Q: The target is the ribonuclease VapC from Myxococcota, with sequence: MIEFLDSSALVKRYVPEPGSALIRRLCASGEIAVSRVVFAEVAAAVARASREGGLTDDDRDRVLDQLADDVDAFQTIELRRAVVEATRPLVTRHPLRGYDAVQLASAMAIQGRGRSLRFWSADSRLVAAARSEGLRAQIPA

The starting minibinder is: MKYTFDDLSEEDKLLYKVLGDIIDENEATGKDAFNFLKIVSGDEEVVDKIMWLLYGDDAEEAKKN

In silico complex, binder last:
Amino acid sequence: MIEFLDSSALVKRYVPEPGSALIRRLCASGEIAVSRVVFAEVAAAVARASREGGLTDDDRDRVLDQLADDVDAFQTIELRRAVVEATRPLVTRHPLRGYDAVQLASAMAIQGRGRSLRFWSADSRLVAAARSEGLRAQIPA
Amino acid sequence: MKYTFDDLSEEDKLLYKVLGDIIDENEATGKDAFNFLKIVSGDEEVVDKIMWLLYGDDAEEAKKN
């Protein structure tokens, strides 16, 4: 079973929130997959939180260092032709932001290769879209 | 050097749109956008094209801010 994490799920590995214990357990024992864009999303969110005073500079730097270490540990799905082709119909069928559609398309590409997959997101609309596309999807709690 | 959106491959068009959303959602700086592009693309020519499409003549200054 591949555990696919979107940015809202992955951030729980680095920043204590509801669901962090579950996400950390998945990361410790599971086979983790992410889209390449998730690293930009998490980095952008952490940089913003630091500028706005929601994180110390030390916490920001810690999260960025942990994220950099994780780049090599996770199965990273690149923005290749299969993902591009899968993304277009998703934005037509669902009211998704571009990066949400890319993450969903990336998970669908894995499942299309015959791997069992579970999609994790804190965004209930994205979880609903994933389920309607035939993915097993959950909100981390 | 001037680029248009249509000069991008289909993969890079999607990257441009996704990065624009990330920048807007997070009020990212030009320096942040440049760093994100380098993480995601790894191709200096693609990075240059997308930075120019985002910032135009201001692209080189944006990389520093």

A: All structures and binding effects here are computed predictions, not laboratory measurements.

Q: The first candidate gives the binder asparagine in place of Leu15, alanine in place of Glu25 and leucine in place of Val40. What happens?

A: Leu15 touches target Leu79, Val40 touches target Arg36, and Glu25 meets target Arg48, Arg97 and Tyr99. Predicted binding is weaker, with no reliable placement of the binder. Losing a nonpolar contact and the Arg97 salt bridge may contribute. The starting design remains the running best.

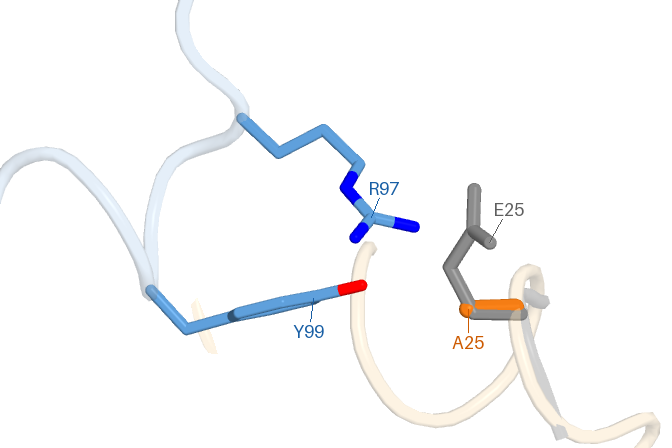
Alanine in place of Glu25 near target Arg97 and Tyr99, with the old side chain gray, the new orange and target residues blue. In every panel, a dashed line is a polar contact in that particular model; the text follows the consensus of the predictions, so the two can differ.

Q: What about glutamate in place of binder Asp32?

A: Asp32 forms a salt bridge with target Arg51. The mutation is expected to enhance affinity, making this the running best. The bridge persists, and the longer side chain may reach it more comfortably.

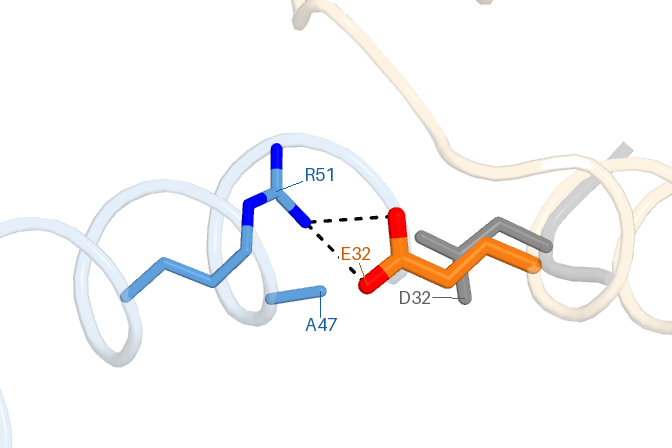
Glutamate in place of Asp32 beside target Ala47 and Arg51.

Q: And tryptophan in place of binder Phe36?

A: Phe36 lies against target Ala40, Ala43 and Ala44. The swap is predicted to be harmless but no improvement, and is not kept. Tryptophan covers the same alanines, so its extra bulk apparently adds little.

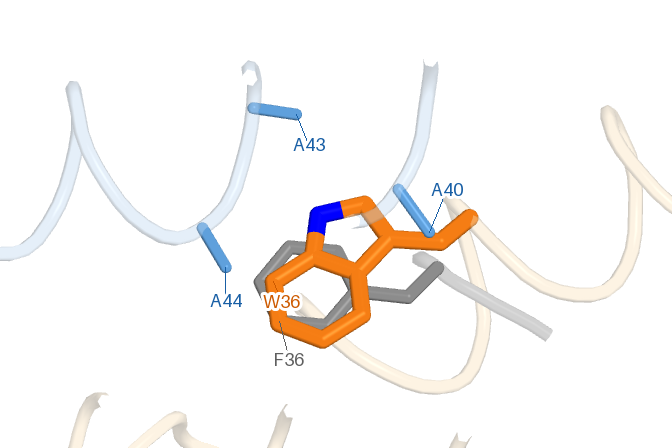
Tryptophan in place of Phe36 over target Ala40, Ala43 and Ala44.

Q: How does alanine in place of Glu27, in the binder's loop, fare?

A: Glu27 makes a backbone hydrogen bond to target Arg51 and sits near the like-charged target Glu52. Predicted binding is about the same, so glutamate stays. Alanine keeps the bond and removes the repulsion, which seems to matter little.

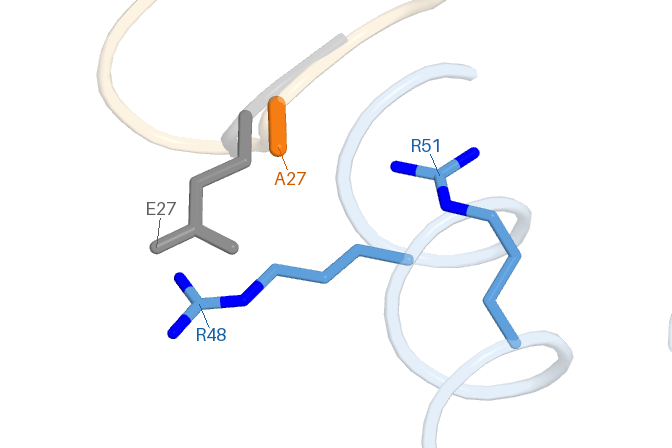
Alanine in place of Glu27 near target Arg48 and Arg51.

Q: Suppose the binder has leucine in place of Val18, arginine in place of Glu32 and phenylalanine in place of Ile39?

A: Val18 touches target Val37 and Tyr99, Glu32 pairs with target Arg51, and Ile39 meets target Phe39. The combination is expected to reduce affinity sharply and is dropped. No dependable complex emerges. Arginine facing arginine could repel, though the larger nonpolar residues may also crowd the interface.

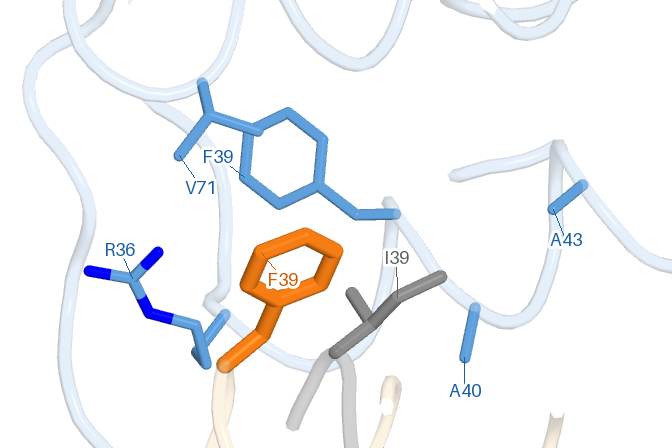
Phenylalanine in place of Ile39 near target Phe39, Ala43 and Val71.

Q: What about aspartate in place of Asn26 and glutamine in place of Val40?

A: Binder Asn26 contacts target Ala44, Arg48 and Arg51, while binder Val40 rests against target Arg36 and Val37. Predicted binding is much weaker, so neither stays. The binder's position becomes uncertain, perhaps because close-fitting sites tolerate added charge or polarity poorly.

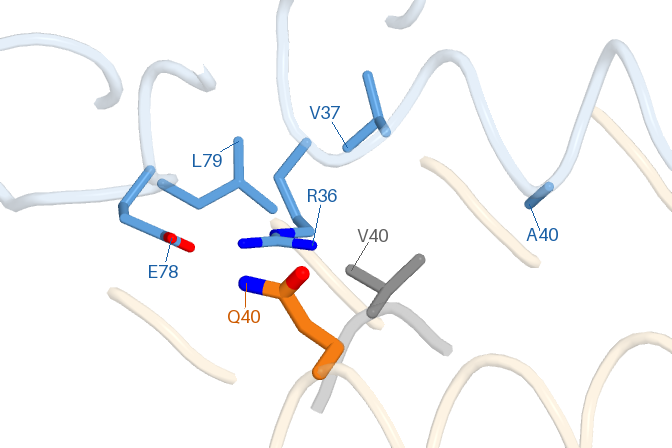
Glutamine in place of Val40 near target Arg36, Val37 and Ala40.

Q: And isoleucine in place of Glu11, with arginine in place of Glu32?

A: Binder Glu11 touches target Arg80 and Val84, and Glu32 bridges to target Arg51. This pair is predicted to be very harmful and is discarded. No clear binding mode appears, possibly because both mutations remove acids from beside target arginines.

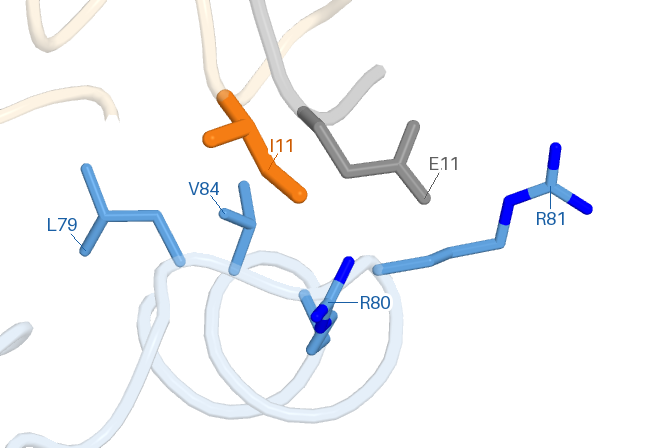
Isoleucine in place of Glu11 near target Leu79, Arg80 and Val84.

Q: Next come isoleucine in place of Leu14, alanine in place of Leu15 and serine in place of Glu25.

A: Binder Leu14 nestles among target Leu79, Val84, Thr87 and Val102. Leu15 also touches Leu79, and Glu25 meets target Arg48 and Arg97. Expected affinity falls steeply, leaving the running best unchanged. The binder has no settled placement; reshaping and trimming its leucines may loosen the hydrophobic patch.

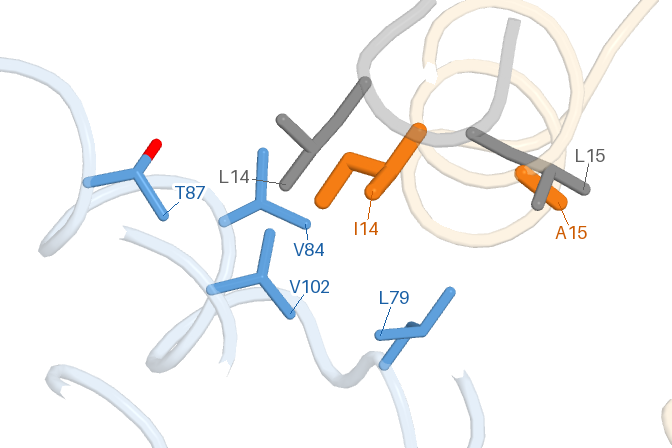
Isoleucine in place of Leu14 and alanine in place of Leu15 near target Leu79, Val84 and Val102.

Q: What of leucine in place of Ile22, with arginine in place of Glu32?

A: Binder Ile22 lies against target Glu41 and Tyr99, and Glu32 pairs with target Arg51. Predicted binding is far weaker, and both mutations are dropped. The complex is again uncertain. Charge reversal is a recurring suspect, although Arg32 never appears alone.

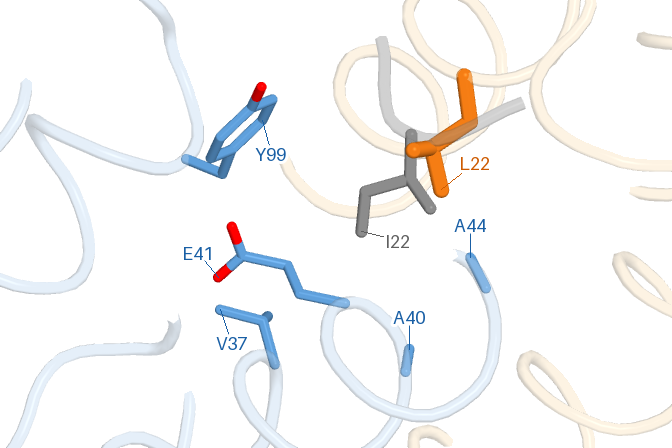
Leucine in place of Ile22, laid onto the earlier design's pose near target Glu41 and Tyr99.

Q: How about tyrosine in place of Glu27 and methionine in place of Ile39?

A: Binder Glu27 has its backbone bond to target Arg51, and Ile39 touches target Phe39. Together the mutations are predicted to be helpful, giving a new running best. Tyr27 keeps the bond and leans against target Arg48, while Met39 extends to target Ala43 and Leu67. Either added contact could explain the gain.

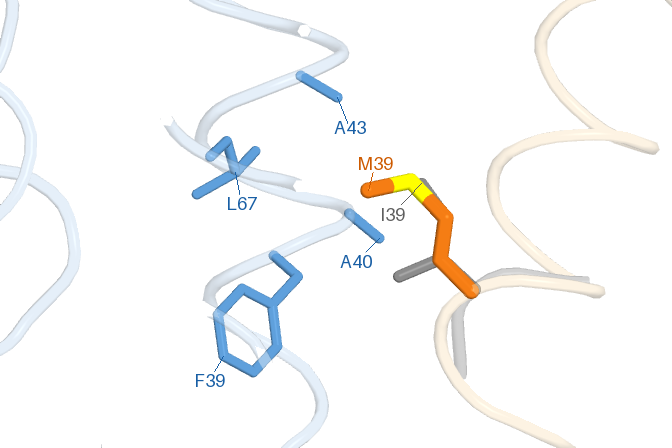
Methionine in place of Ile39 near target Phe39, Ala43 and Leu67.

Q: Now take tyrosine in place of Leu14, leucine in place of Asp21 and tryptophan in place of Tyr27.

A: Binder Leu14 occupies the patch around target Val84, Asp21 touches target Tyr99, and Tyr27 meets target Arg48 and Arg51. These are expected to reduce affinity greatly and are not kept. The fit cannot be placed reliably; bigger rings or the lost acid may be responsible.

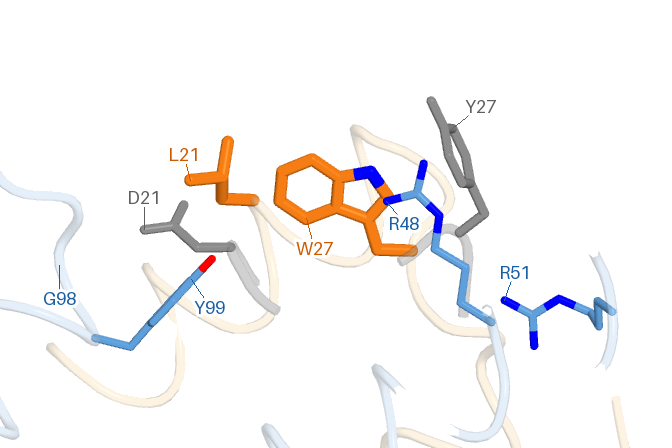
Tryptophan in place of Tyr27 and leucine in place of Asp21, laid onto the earlier design's pose near target Arg48, Arg51 and Tyr99.

Q: And leucine in place of Asp21, aspartate in place of Asn26 and alanine in place of Phe36?

A: Binder Asp21 touches target Tyr99, Asn26 meets target Ala44, Arg48 and Arg51, and Phe36 covers the target's alanines. Predicted binding weakens drastically, so the running best stands. No trustworthy arrangement emerges. Alanine probably leaves a gap, but the other mutations may share the blame.

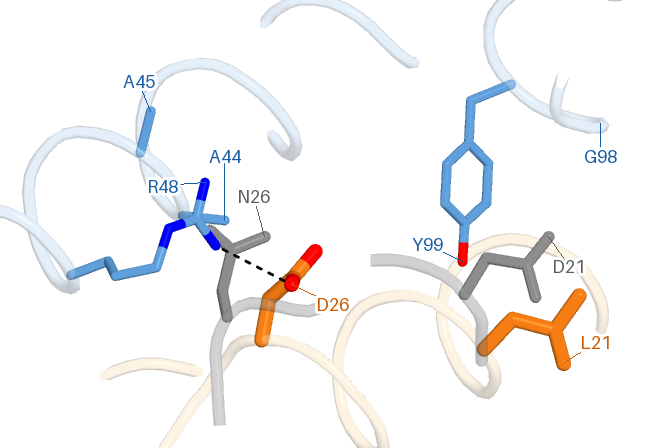
Aspartate in place of Asn26 and leucine in place of Asp21 near target Ala44, Arg48 and Tyr99.

Q: What about leucine in place of Lys17, tyrosine in place of Glu25 and methionine in place of Phe36?

A: Binder Lys17 has no lasting target contact. Glu25 bonds with target Arg48, Arg97 and Tyr99, and Phe36 covers target Ala40, Ala43 and Ala44. Predicted binding is much stronger, and this becomes the running best.

Leu17 likewise makes no lasting contact. Tyr25 keeps the backbone bond to Arg48 and lies against Arg97, while Met36 touches Ala40 and Ala44. Elsewhere, binder Val18 reaches target Val102, Asn26 hydrogen-bonds to target Glu41, and Asp21 trades its contact with Tyr99 for a bond to that residue's backbone. Binder Glu10 loses its bridge to target Arg88, and Glu11 leaves target Val84. The binder may be settling differently, though no single mutation can be credited.

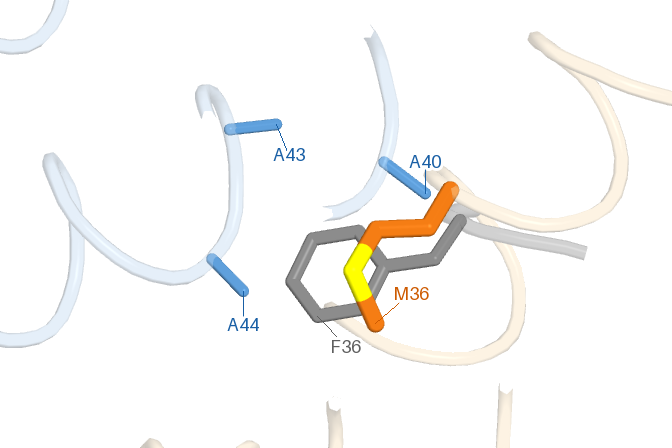
Methionine in place of Phe36 near target Ala40, Ala43 and Ala44.

Q: Suppose the binder takes glutamate in place of Tyr27, aspartate in place of Glu32 and phenylalanine in place of Met36?

A: Tyr27 meets target Arg48 and Arg51, Glu32 pairs with Arg51, and Met36 touches target Ala40 and Ala44. These reversions are predicted to be strongly harmful and are dropped. The Arg51 bonds survive and Phe36 regains Ala43, but position 27 loses Arg48. Binder Asp21 also loses its salt bridge to target Arg97 and its bond to Tyr99, suggesting that the effects spread along the interface.

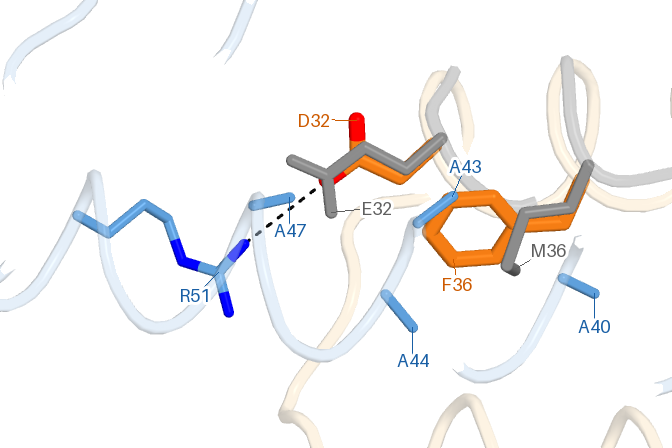
Phenylalanine in place of Met36 and aspartate in place of Glu32 near target Ala40, Ala43 and Arg51.

Q: And leucine in place of both Ile22 and Asn26, with tryptophan in place of Tyr27?

A: Binder Ile22 touches target Ala40, Glu41 and Tyr99. Asn26 contacts target Glu41 and Ala44 and, like Tyr27, Arg48 and Arg51. Expected affinity is far lower, so none stays. The placement is unresolved; leucine's inability to make asparagine's hydrogen bond to Glu41 may contribute.

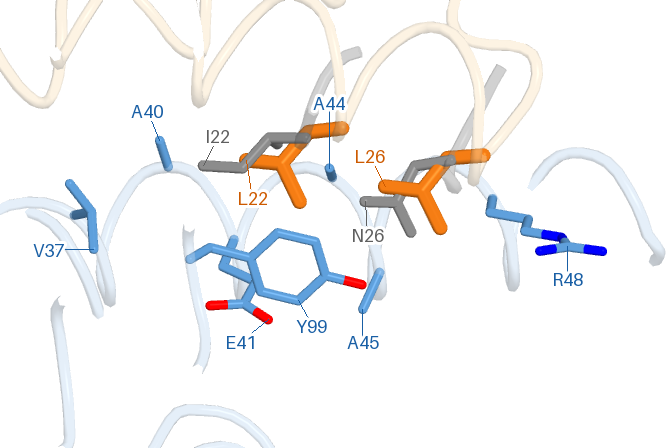
Leucine in place of Asn26 and Ile22 near target Glu41, Ala44 and Tyr99.

Q: What about leucine in place of Glu11, tryptophan in place of Ile22 and isoleucine in place of Val40?

A: Binder Glu11 touches target Leu79 and Arg80, Ile22 sits among target Ala40, Glu41 and Tyr99, and Val40 meets target Arg36 and Ala40. The set is expected to reduce affinity severely and is discarded. No convincing complex forms, perhaps because tryptophan overfills isoleucine's site.

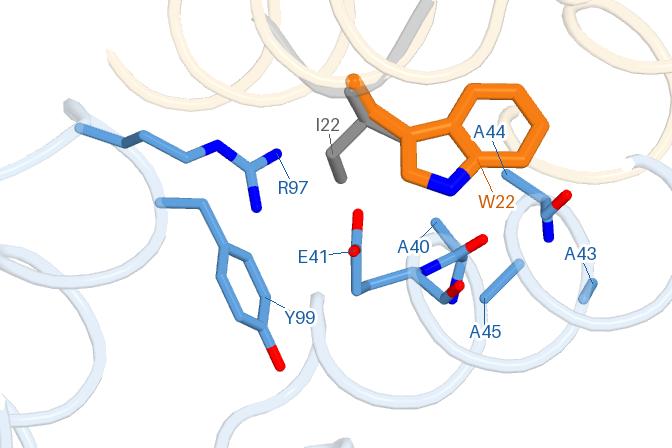
Tryptophan in place of Ile22, laid onto the earlier design's pose near target Ala40, Glu41 and Tyr99.

Q: Which design is best overall?

A: The one carrying Leu17, Tyr25, Tyr27, Glu32, Met36 and Met39. Its interface is confidently modelled, and predicted binding is much stronger than at the start. Its sequence is: MKYTFDDLSEEDKLLYLVLGDIIDYNYATGKEAFNMLKMVSGDEEVVDKIMWLLYGDDAEEAKKN

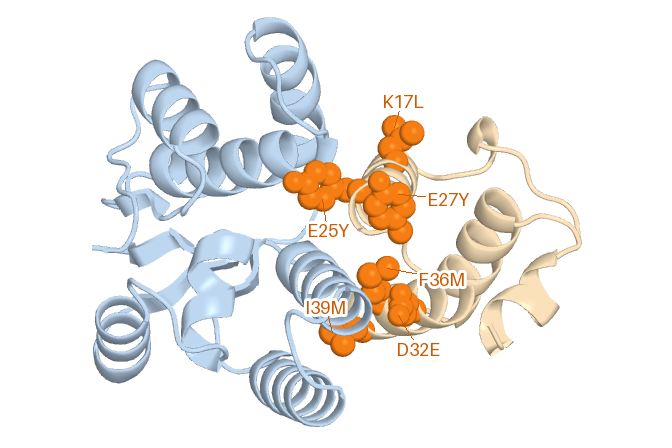
The final complex, with the target pale blue, the binder pale orange and side chains differing from the start as orange spheres.

Q: What does this target want from a binder?

A: The predictions favor aliphatic side chains at binder positions 14, 15, 18 and 22, against target Leu79, Val84, Val102, Val37 and Tyr99. Binder Met36, Met39 and Val40 cover the target helix around Phe39 and Ala40, with Met39 also reaching Leu67 and Val71.

Target arginines suit both acids and rings: binder Glu32 pairs with Arg51 and Asp21 with Arg97, while Tyr25 and Tyr27 lie against Arg97 and Arg48. Binder Asn26 supplies a neutral hydrogen-bond partner for target Glu41.

The predictions argue against a positive charge at binder position 32, trimming Leu15, or replacing Asp21, Ile22 or Asn26. Those warnings come from combined mutations, so each residue's share remains uncertain.